# An antibody against a CBS domain-containing protein

The target is a CBS domain-containing protein from Rhizobiaceae.

Target sequence: MLVKDVMSAQIVTVSPNDTAQSAARLMLETEVGALPVEVPGVGAIVGIITDRDIVVSVLGRGHSTSMAIAEFMTVSPEVCNEGDDTAMVAARMRELGVRRLVVVNDDRRVVGIVSLVDIPTERPATEERQ

Starting antibody Fv, numbered sequentially along each chain: VH: EVQLQQSGPELVKPGASVKISCKASGYTFTDYYMNWVKQSHGKNLEWIGLIDADDGDTRYNQKFKGKATLTVDKSSRTAYMELLSLTSEDSAVYYCARNLINQRKFDVWGAGTTVTVSS VL: DIQMTQTTSSLSASLGDRVTISCRASQDLLFLLHWYQQKPDGTVNLLIFYTPLLKSGVPSRFSGSGSGTDYSLTISNLEQEDIATYFCQQTLSFPYTFGGGTKLEIK

A model of the two together, with the target as the first chain:
């Protein structure tokens, strides 16, 4: 099974200098709970911003919704390819201690986000063949 | 205003131990890791380790395991580093520096504590 | 451990100059590279984080660039207050490591 088969497809990203409010609004408009954070012009992925990050790190800590994403985002420079095997990506996420990875294509362009919860957690080969 | 106030200079003899402090103010102490950094004789900066101010969990540079012990006191918003079995090689300036959980930049540093080990 | 190398240990320049300080890593840092300024009194300030991102309050004459193993800090229009030692740092993996520093002096 490939990452592209289970990922949330999206090409919308945010800048590190965008605000918590603008990220939340974009999540609403695009109906996603997470957005890749990409440095403009360079195309470097530096993190992922989640709705939970906003709830916990901004609202829960009493910060302004104008707080820059770079100040509270989940720093996650690691990416995976849309053609990668899901079992290998899940193992990699567990080793890194992350629940999500940004997915890129062969041109290093963002094509989505894969979440650990959307990948089968484990399967003995016999169970998976069912 | 966010501040990390470090304890004053220490002059100690070889073989002794020293405990230096870093008192945080102006922010939620338990939201951050506290890092400790050694600067030997105006030279290299070396990361000693970090402590989670909320639960006291630590990570050490292997080079400093057994030399440094990191602790926190949440009620006083103070991080501590104890250096054991001091030698002249431990003479340095020691900084505390914070990073927000899920971030990896040291955005605020203390002013440093000079430790001098003299025979 | 990831080795961080700043080959230039000392740099001398004139007011108004553009200077570039280099930092090389022993492996790809995935943009997790930061720059710190240490003033002569020992005060340490974060200038730039995650390669090009400027910390709030830092003058725009400071900029960061690079990728992979090669990174740089550029100071345009050098001012007297920029006398300091500049350190790069990686935070990709433990132990976190710093470059050896580049001392900037104004002639």
């Amino acid at each position: 099974m490939l990452v592209k088969d289970v990922m949330s497809a999206q090409i919308v990203t945010v800048s590190p200098n965008d605000t918590a409010q603008s990220a939340a609004r974009l999540m609403l408009e695009t109906e996603v709970g997470a957005l890749p954070v990409e440095v403009p012009g360079v195309g470097a992925i530096v993190g992922i911003i989640t709705d939970r990050d906003i709830v916990v790190s901004v609202l829960g800590r009493g910060h302004s919704t104008s707080m820059a994403i770079a100040e509270f985002m989940t720093v996650s420079p690691e990416v995976c390819n849309e053609g990668d095997d899901t079992a290998m990506v899940a193992a990699r996420m567990r080793e890194l201690g992350v629940r999500r990875l940004v997915v890129v294509n062969d041109d290093r362009r963002v094509v989505g986000i894969v979440s650990l919860v959307d990948i089968p957690t484990e399967r003995p080969a016999t169970e998976e063949r069912q | 205003e966010v501040q990390l106030q470090q304890s004053g200079p220490e002059l100690v003899k070889p073989g002794a131990s020293v405990k230096i402090s870093c008192k945080a103010s102006g922010y939620t102490f338990t939201d951050y890791y506290m890092n400790w950094v050694k600067q030997s004789h105006g030279k290299n900066l070396e990361w000693i380790g970090l402590i989670d101010a909320d639960d006291g969990d630590t990570r050490y540079n292997q080079k400093f395991k057994g030399k440094a012990t990191l602790t926190v006191d949440k009620s006083s918003r103070t991080a501590y580093m104890e250096l054991l079995s001091l030698t002249s090689e431990d003479s340095a300036v020691y900084y505390c520096a914070r990073n927000l959980i899920n971030q990896r930049k040291f955005d605020v540093w203390g002013a440093g504590t000079t430790v001098t080990v003299s025979s | 451990d990831i080795q961080m190398t700043q080959t230039t240990s000392s740099l001398s320049a004139s007011l108004g100059d553009r200077v570039t300080i280099s930092c090389r890593a022993s492996q790809d840092l995935l943009f997790l590279l930061h720059w710190y300024q240490q003033k002569p009194d020992g005060t340490v300030n974060l200038l730039i984080f995650y390669t090009p991102l400027l910390k709030s309050g830092v003058p725009s004459r400071f900029s960061g660039s690079g990728s992979g193993t090669d990174y740089s800090l550029t100071i345009s229009n050098l001012e007297q207050e920029d006398i300091a030692t500049y350190f790069c740092q990686q935070t990709l993996s433990f132990p976190y490591t710093f470059g050896g520093g580049t001392k900037l002096e104004i002639k």

All structures and binding effects described here are predicted by a model, not measured in experiments.

## The heavy CDR3 and the light chain beside it

Trial 1. Heavy R104 rests on target V75, and light L30 on target P77. What follows from R to W at heavy position 104 with L to Y at light position 30?

Result: The variant ranks far lower, and the start remains the running best. The model cannot place the variant reliably, so crowding by the larger rings is only a guess.

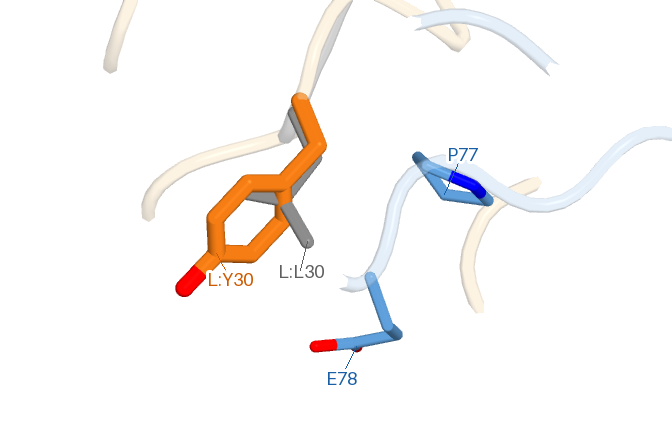
L to Y at light position 30, overlaid on the earlier pose near target P77 and E78, with the old side chain gray, the new one orange and target residues blue. In every panel, a dashed line is a polar contact in that particular model; the text counts only contacts that most of the models share.

Trial 2. Heavy L100 grazes target R61, E71 and F72, while light P52 just reaches target V39. Do L to V at heavy position 100 and P to A at light position 52 matter?

Result: The pair is predicted to be very damaging and is dropped. No dependable structure emerges, and such faint original contacts do not explain the loss.

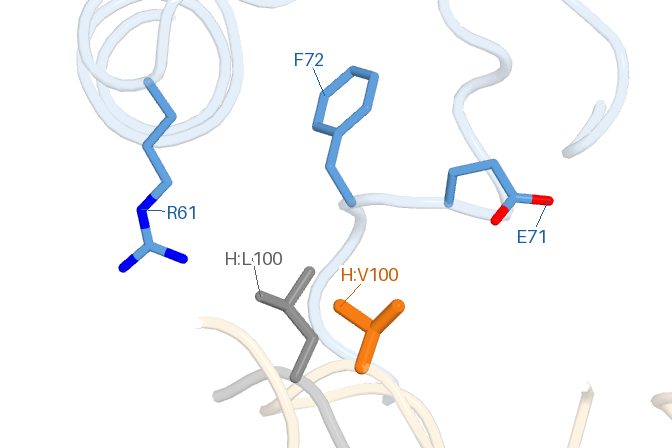
L to V at heavy position 100, with target R61, E71 and F72.

Trial 3. Heavy N102 makes a backbone-to-backbone hydrogen bond with target V75, and light framework residue F49 lies against target A70. How does N to D at heavy position 102 fare with F to L at light position 49?

Result: It comes out behind the start in the prediction, with its placement uncertain. Either the added negative charge or the missing ring could be responsible.

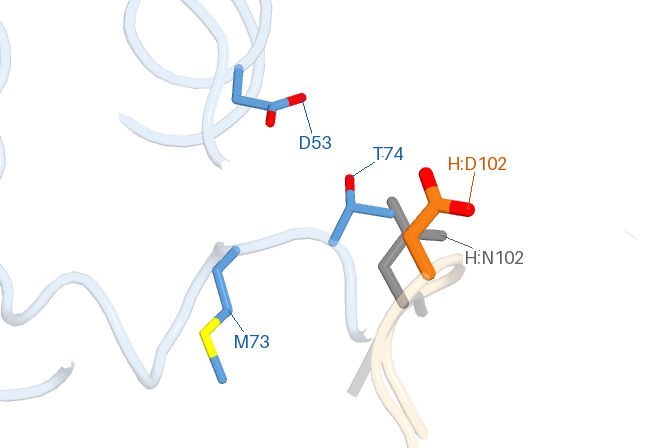
N to D at heavy position 102, with target D53, M73 and T74.

Trial 4. Light Y50 covers target M73 and V75, and heavy L100 skims target R61, E71 and F72. What if Y to F at light position 50 accompanies L to V at heavy position 100?

Result: This design is less likely to bind, by the model, and its contacts are unresolved. Valine now features in two setbacks, so its branching near the backbone may disturb the loop, though it is never tested alone.

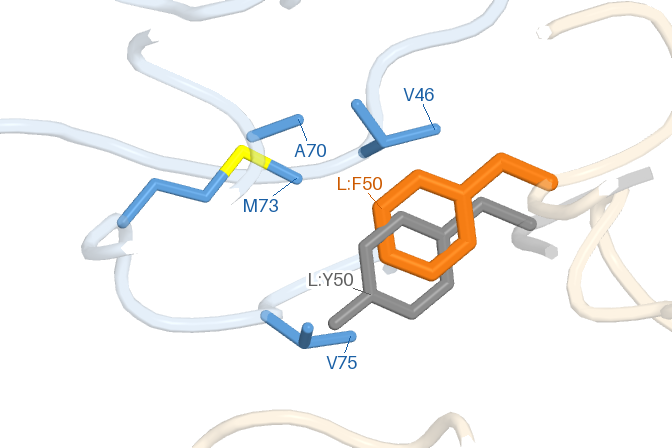
Y to F at light position 50, with target V46, A70, M73 and V75.

Trial 5. Heavy K105 forms a salt bridge with target E71, and light L30 meets target P77. What comes of K to R at heavy position 105 and L to S at light position 30?

Result: The modelled interaction gets much weaker, so the start still stands. No trustworthy geometry shows why. Arginine keeps the charge but may fit poorly, while serine gives up nonpolar surface.

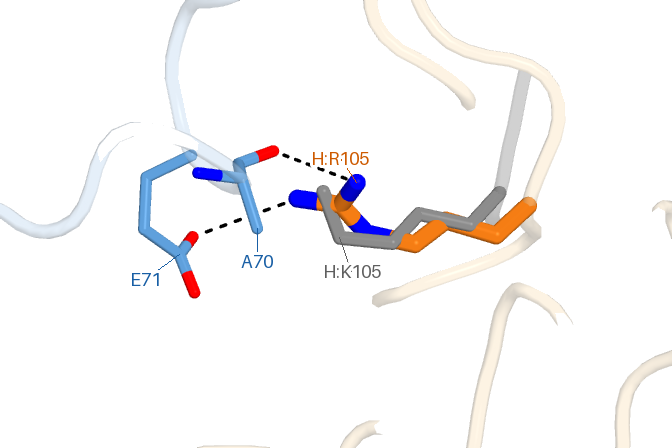
K to R at heavy position 105, with target A70 and E71.

## Around target R61, F72 and V75

Trial 6. Heavy T28 has no lasting target contact, whereas light Y50 sits on target M73 and V75. How do T to Y at heavy position 28 and Y to L at light position 50 affect the design?

Result: It ranks higher and becomes the running best, carrying both mutations forward. Heavy Y28 lies against target R61. Light L50 keeps target V75 but not M73, and light L32 loses its contact with V75. The gain may come from a ring meeting arginine's flat charged group, from leucine fitting the nonpolar patch better, or from both.

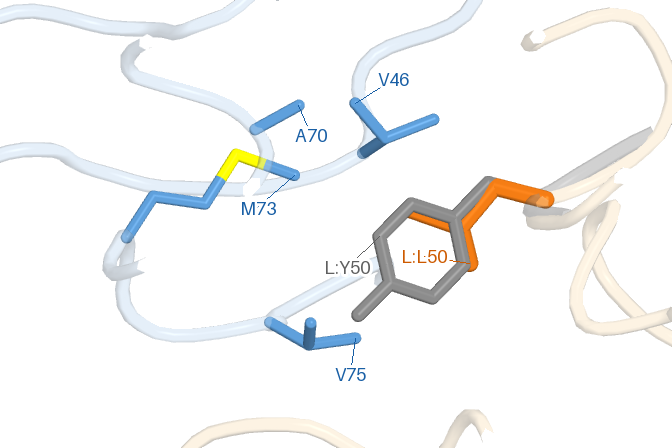
Y to L at light position 50, with target V46, A70, M73 and V75.

Trial 7. Heavy L100 now leans on target F72, and light P52 brushes target V39. What do L to Y at heavy position 100 and P to D at light position 52 do?

Result: They are predicted to be tolerated, leaving the running best unchanged. Heavy Y100 touches target F72 and S57, hydrogen bonding to the serine. Heavy N102 gains contact with target M73 and a hydrogen bond to the F72 backbone, while light D52 finds no steady partner. The added contacts bring no clear net benefit.

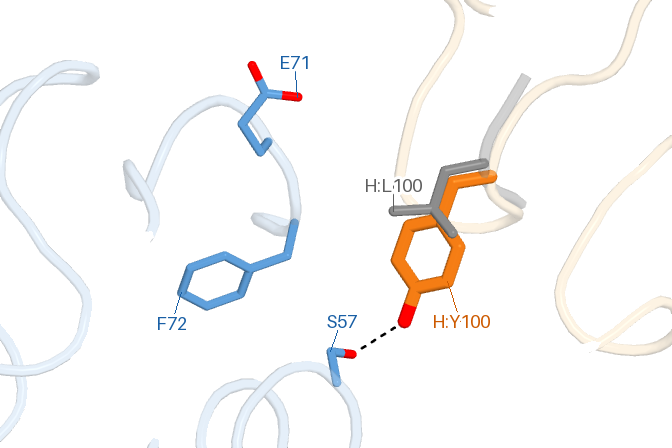
L to Y at heavy position 100, with target S57, E71 and F72.

Trial 8. Heavy N102 holds target V75 through the backbone, and light P52 scarcely meets target V39. Where do N to K at heavy position 102 and P to V at light position 52 lead?

Result: The variant comes out ahead in the prediction and is the new running best. Heavy K102 keeps the backbone bond, lies along target T74 and forms a salt bridge with target D53. Light V52 settles against target V39. Both charge pairing and closer nonpolar contact could contribute.

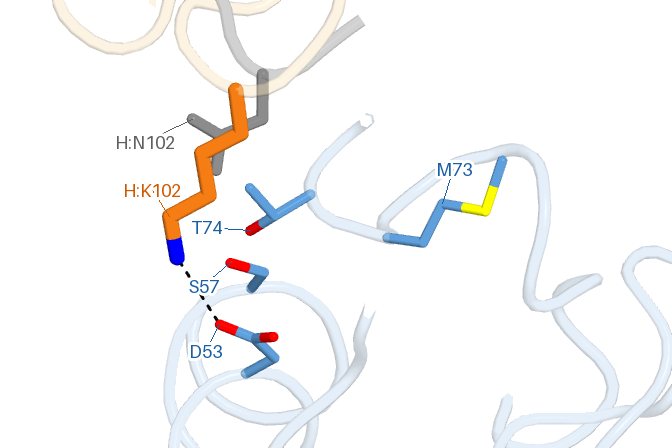
N to K at heavy position 102, with target D53, S57, M73 and T74.

Trial 9. Heavy L100 and R104 now make only glancing contact with target E71 and V75, respectively. What is the effect of L to D at heavy position 100 with R to Y at heavy position 104?

Result: The modelled interaction gets stronger, and both mutations join the running best. Heavy Y104 presses on target V75, plausibly because a ring suits that nonpolar side chain. The bulkier tryptophan of trial 1 may not fit, or its partner mutation may be to blame. Heavy D100 has no stable target contact, but heavy K102 gains hydrogen bonds to target S57 and the F72 backbone.

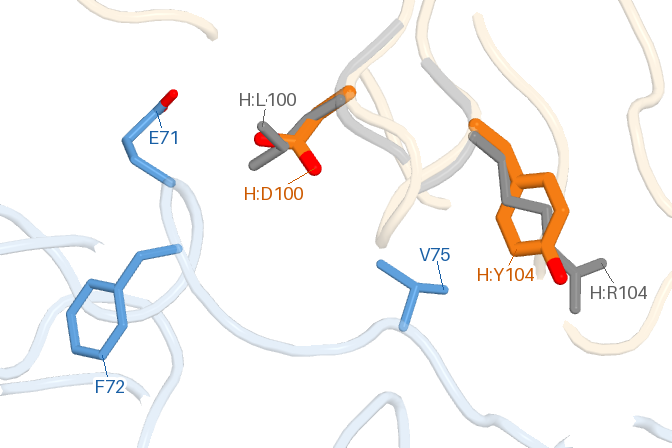
R to Y at heavy position 104 and L to D at heavy position 100, with target E71, F72 and V75.

## Around target D53 and P77

Trial 10. The side chain of heavy K102 engages target D53, S57 and the F72 backbone, and light L32 touches target P77. What happens with K to S at heavy position 102 and L to Y at light position 32?

Result: The design is far less likely to bind, by the model, and is set aside. Heavy S102 retains only the backbone bond to target V75. Light Y32 keeps target P77 and hydrogen bonds to target E78, and heavy D31 and D100 gain contacts with target R61. However, heavy K105 loses target E71 and light L30 loses target P77. The losses appear to outweigh the gains.

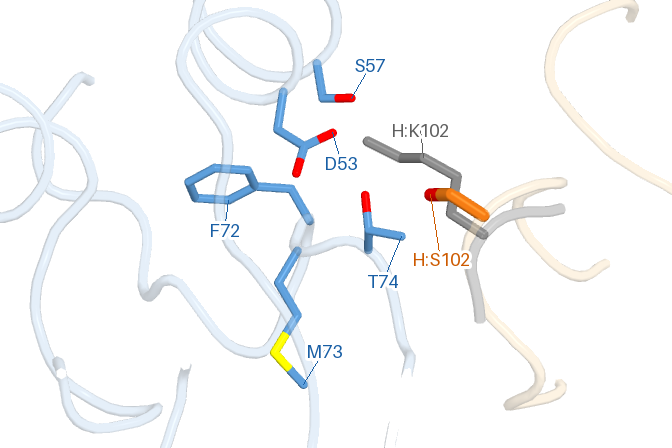
K to S at heavy position 102, with target D53, S57, F72, M73 and T74.

Trial 11. Heavy D100 lacks a steady target partner, and light L30 rests on target P77. How does the design respond to D to L at heavy position 100 and L to S at light position 30?

Result: It ranks about level with the running best, which stays. Heavy L100 grazes target E71, light S30 hardly reaches target P77, and heavy K102 loses its bonds to target D53, S57 and F72. The contacts do not explain why this costs so little. Tolerance of serine here casts suspicion on heavy R105 in trial 5, although the background differs.

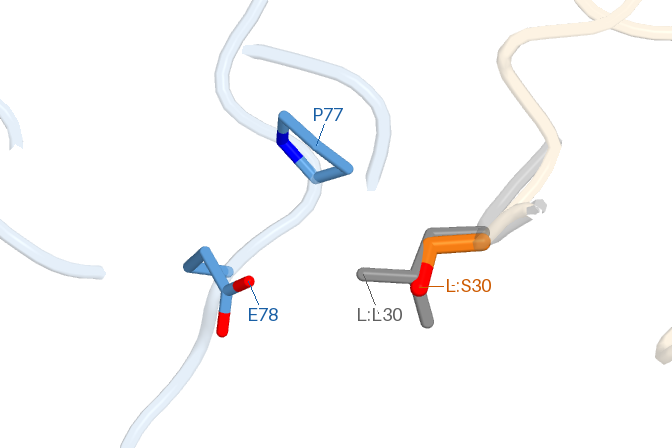
L to S at light position 30, with target P77 and E78.

Trial 12. Neither heavy D100 nor light K55 consistently touches the target. What about D to L at heavy position 100 with K to Q at light position 55?

Result: The modelled interaction is essentially unchanged, and neither mutation is kept. Heavy L100 skims target E71, light Q55 remains unengaged, and heavy K102 loses its hydrogen bonds to target S57 and F72. Restoring leucine is twice tolerated, which suggests that heavy Y104 matters more in trial 9.

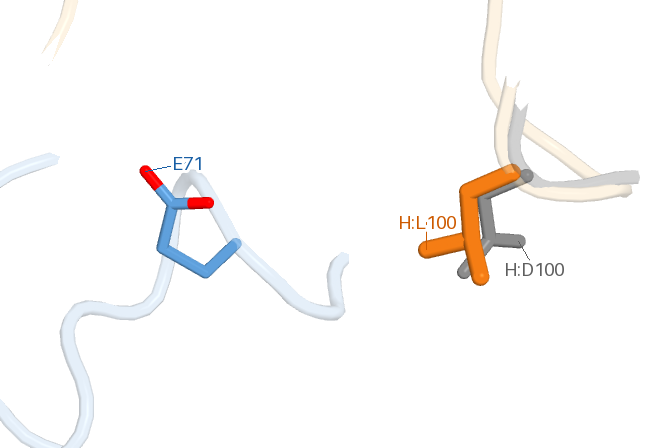
D to L at heavy position 100, with target E71.

Trial 13. Heavy Y28 lies on target R61, and heavy K102 bonds with target D53, S57, F72 and V75. What follows from Y to T at heavy position 28 and K to T at heavy position 102?

Result: The variant falls far behind the running best in the prediction. Heavy T28 loses target R61, heavy T102 keeps just the backbone bond to target V75, and light F31 leaves target V42. Heavy D31 and D100 again gain contacts with target R61, apparently too little to compensate.

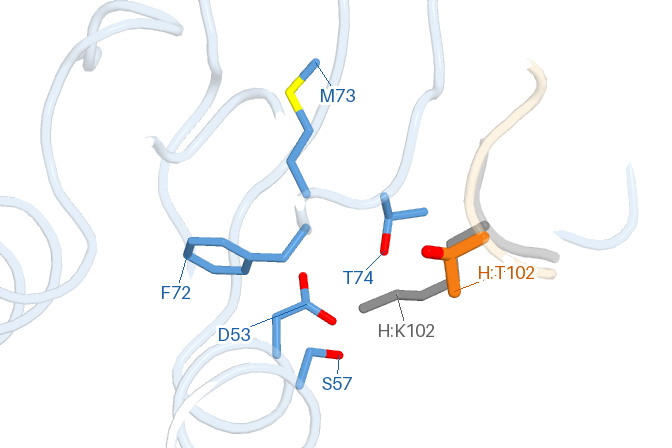
K to T at heavy position 102, with target D53, S57, F72, M73 and T74.

Trial 14. Light L53 meets target P16, and heavy K102 has the same polar partners. How do K to M at heavy position 102 and L to W at light position 53 fare?

Result: Together they are predicted to be severely damaging and are discarded. Heavy M102 keeps only the backbone bond, heavy K105 loses target E71, and light V52 loses target V39. Light W53 spreads over target P16, N17 and A70, light F31 reaches target V46, and the extra contacts with target R61 recur. Methionine is long but uncharged, so lysine's charge may be what counts, though every replacement comes with a second mutation.

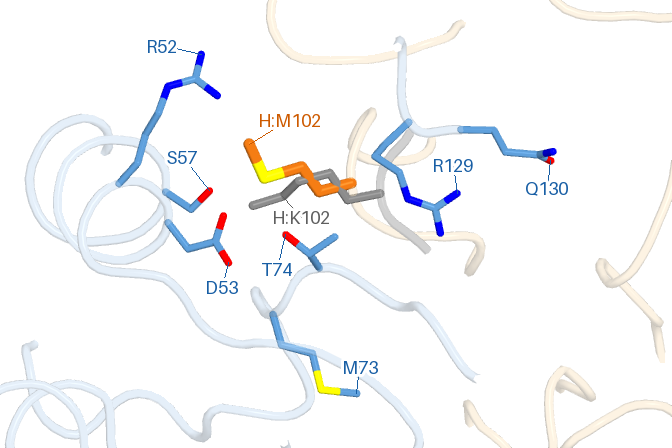
K to M at heavy position 102, with target residues including D53, S57, M73 and T74.

## The light chain over target A70, V75 and P77

Trial 15. Heavy Y28 contacts target R61, and light L50 contacts target V75. What do Y to T at heavy position 28 and L to Y at light position 50 do in this background?

Result: The design ranks far lower than the running best and cannot be placed with confidence. This reversal of trial 6 supports the value of that pair without separating its members.

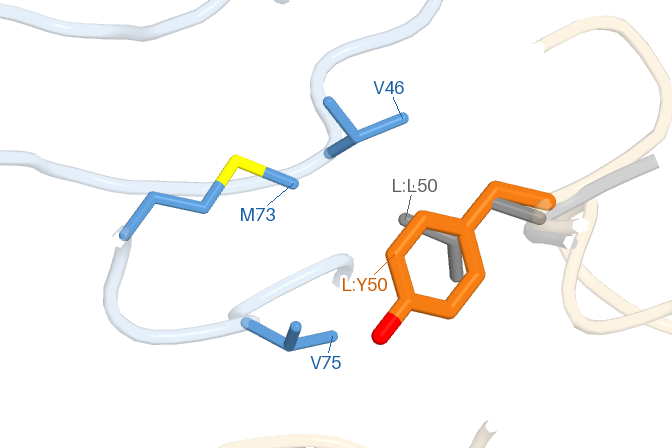
L to Y at light position 50, with target V46, M73 and V75.

Trial 16. Light L32 sits against target P77, and light F49 against target A70. What comes of L to H at light position 32 and F to Y at light position 49?

Result: The modelled interaction gets far weaker, and neither mutation is kept. Light H32 still meets target P77, but light Y49 only brushes target A70. Heavy K105 loses its salt bridge to target E71, and light L30 loses target P77. More polar side chains may sit poorly on this nonpolar surface and shift their neighbours.

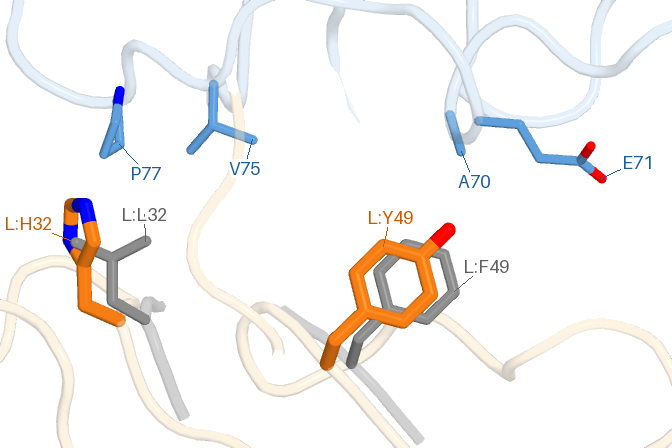
L to H at light position 32 and F to Y at light position 49, with target A70, E71, V75 and P77.

## The interface as a whole

The overall best design comes from trial 9. It carries heavy Y28, D100, K102 and Y104 with light L50 and V52, ranks far higher than the start, and has a confidently predicted interface.

Final sequence: VH: EVQLQQSGPELVKPGASVKISCKASGYYFTDYYMNWVKQSHGKNLEWIGLIDADDGDTRYNQKFKGKATLTVDKSSRTAYMELLSLTSEDSAVYYCARNDIKQYKFDVWGAGTTVTVSS VL: DIQMTQTTSSLSASLGDRVTISCRASQDLLFLLHWYQQKPDGTVNLLIFLTVLLKSGVPSRFSGSGSGTDYSLTISNLEQEDIATYFCQQTLSFPYTFGGGTKLEIK

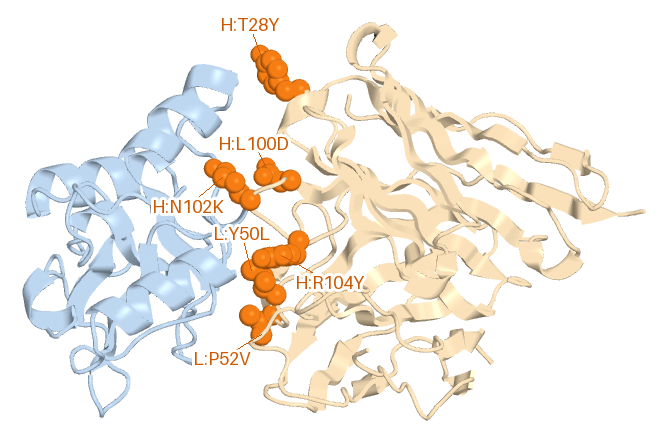
The final complex, with the target pale blue, the binder pale orange and side chains that differ from the start as orange spheres.

The predictions favor a heavy CDR3 with lysines at positions 102 and 105, facing target D53 and E71. The loop also grips the target backbone, through heavy K102 at V75 and heavy Q103 at A70 and M73. Tyrosines at heavy positions 104 and 28 cover target V75 and R61, and heavy D31 pairs with that arginine.

On the light chain, they favor nonpolar side chains: F31 on target V42 and A44, L32 on target P77, F49 on target A70, L50 on target V75, V52 on target V39 and L53 on target P16. Light positions 30 and 55 and heavy position 100 allow some variation.

They disfavor replacing either lysine, valine at heavy position 100, and added polarity at light positions 32 and 49. Variants with tryptophan at heavy position 104 or light position 53, or a ring at light position 30 or 50, also rank lower. Each warning rests on paired mutations, so the blame on any single residue remains an inference.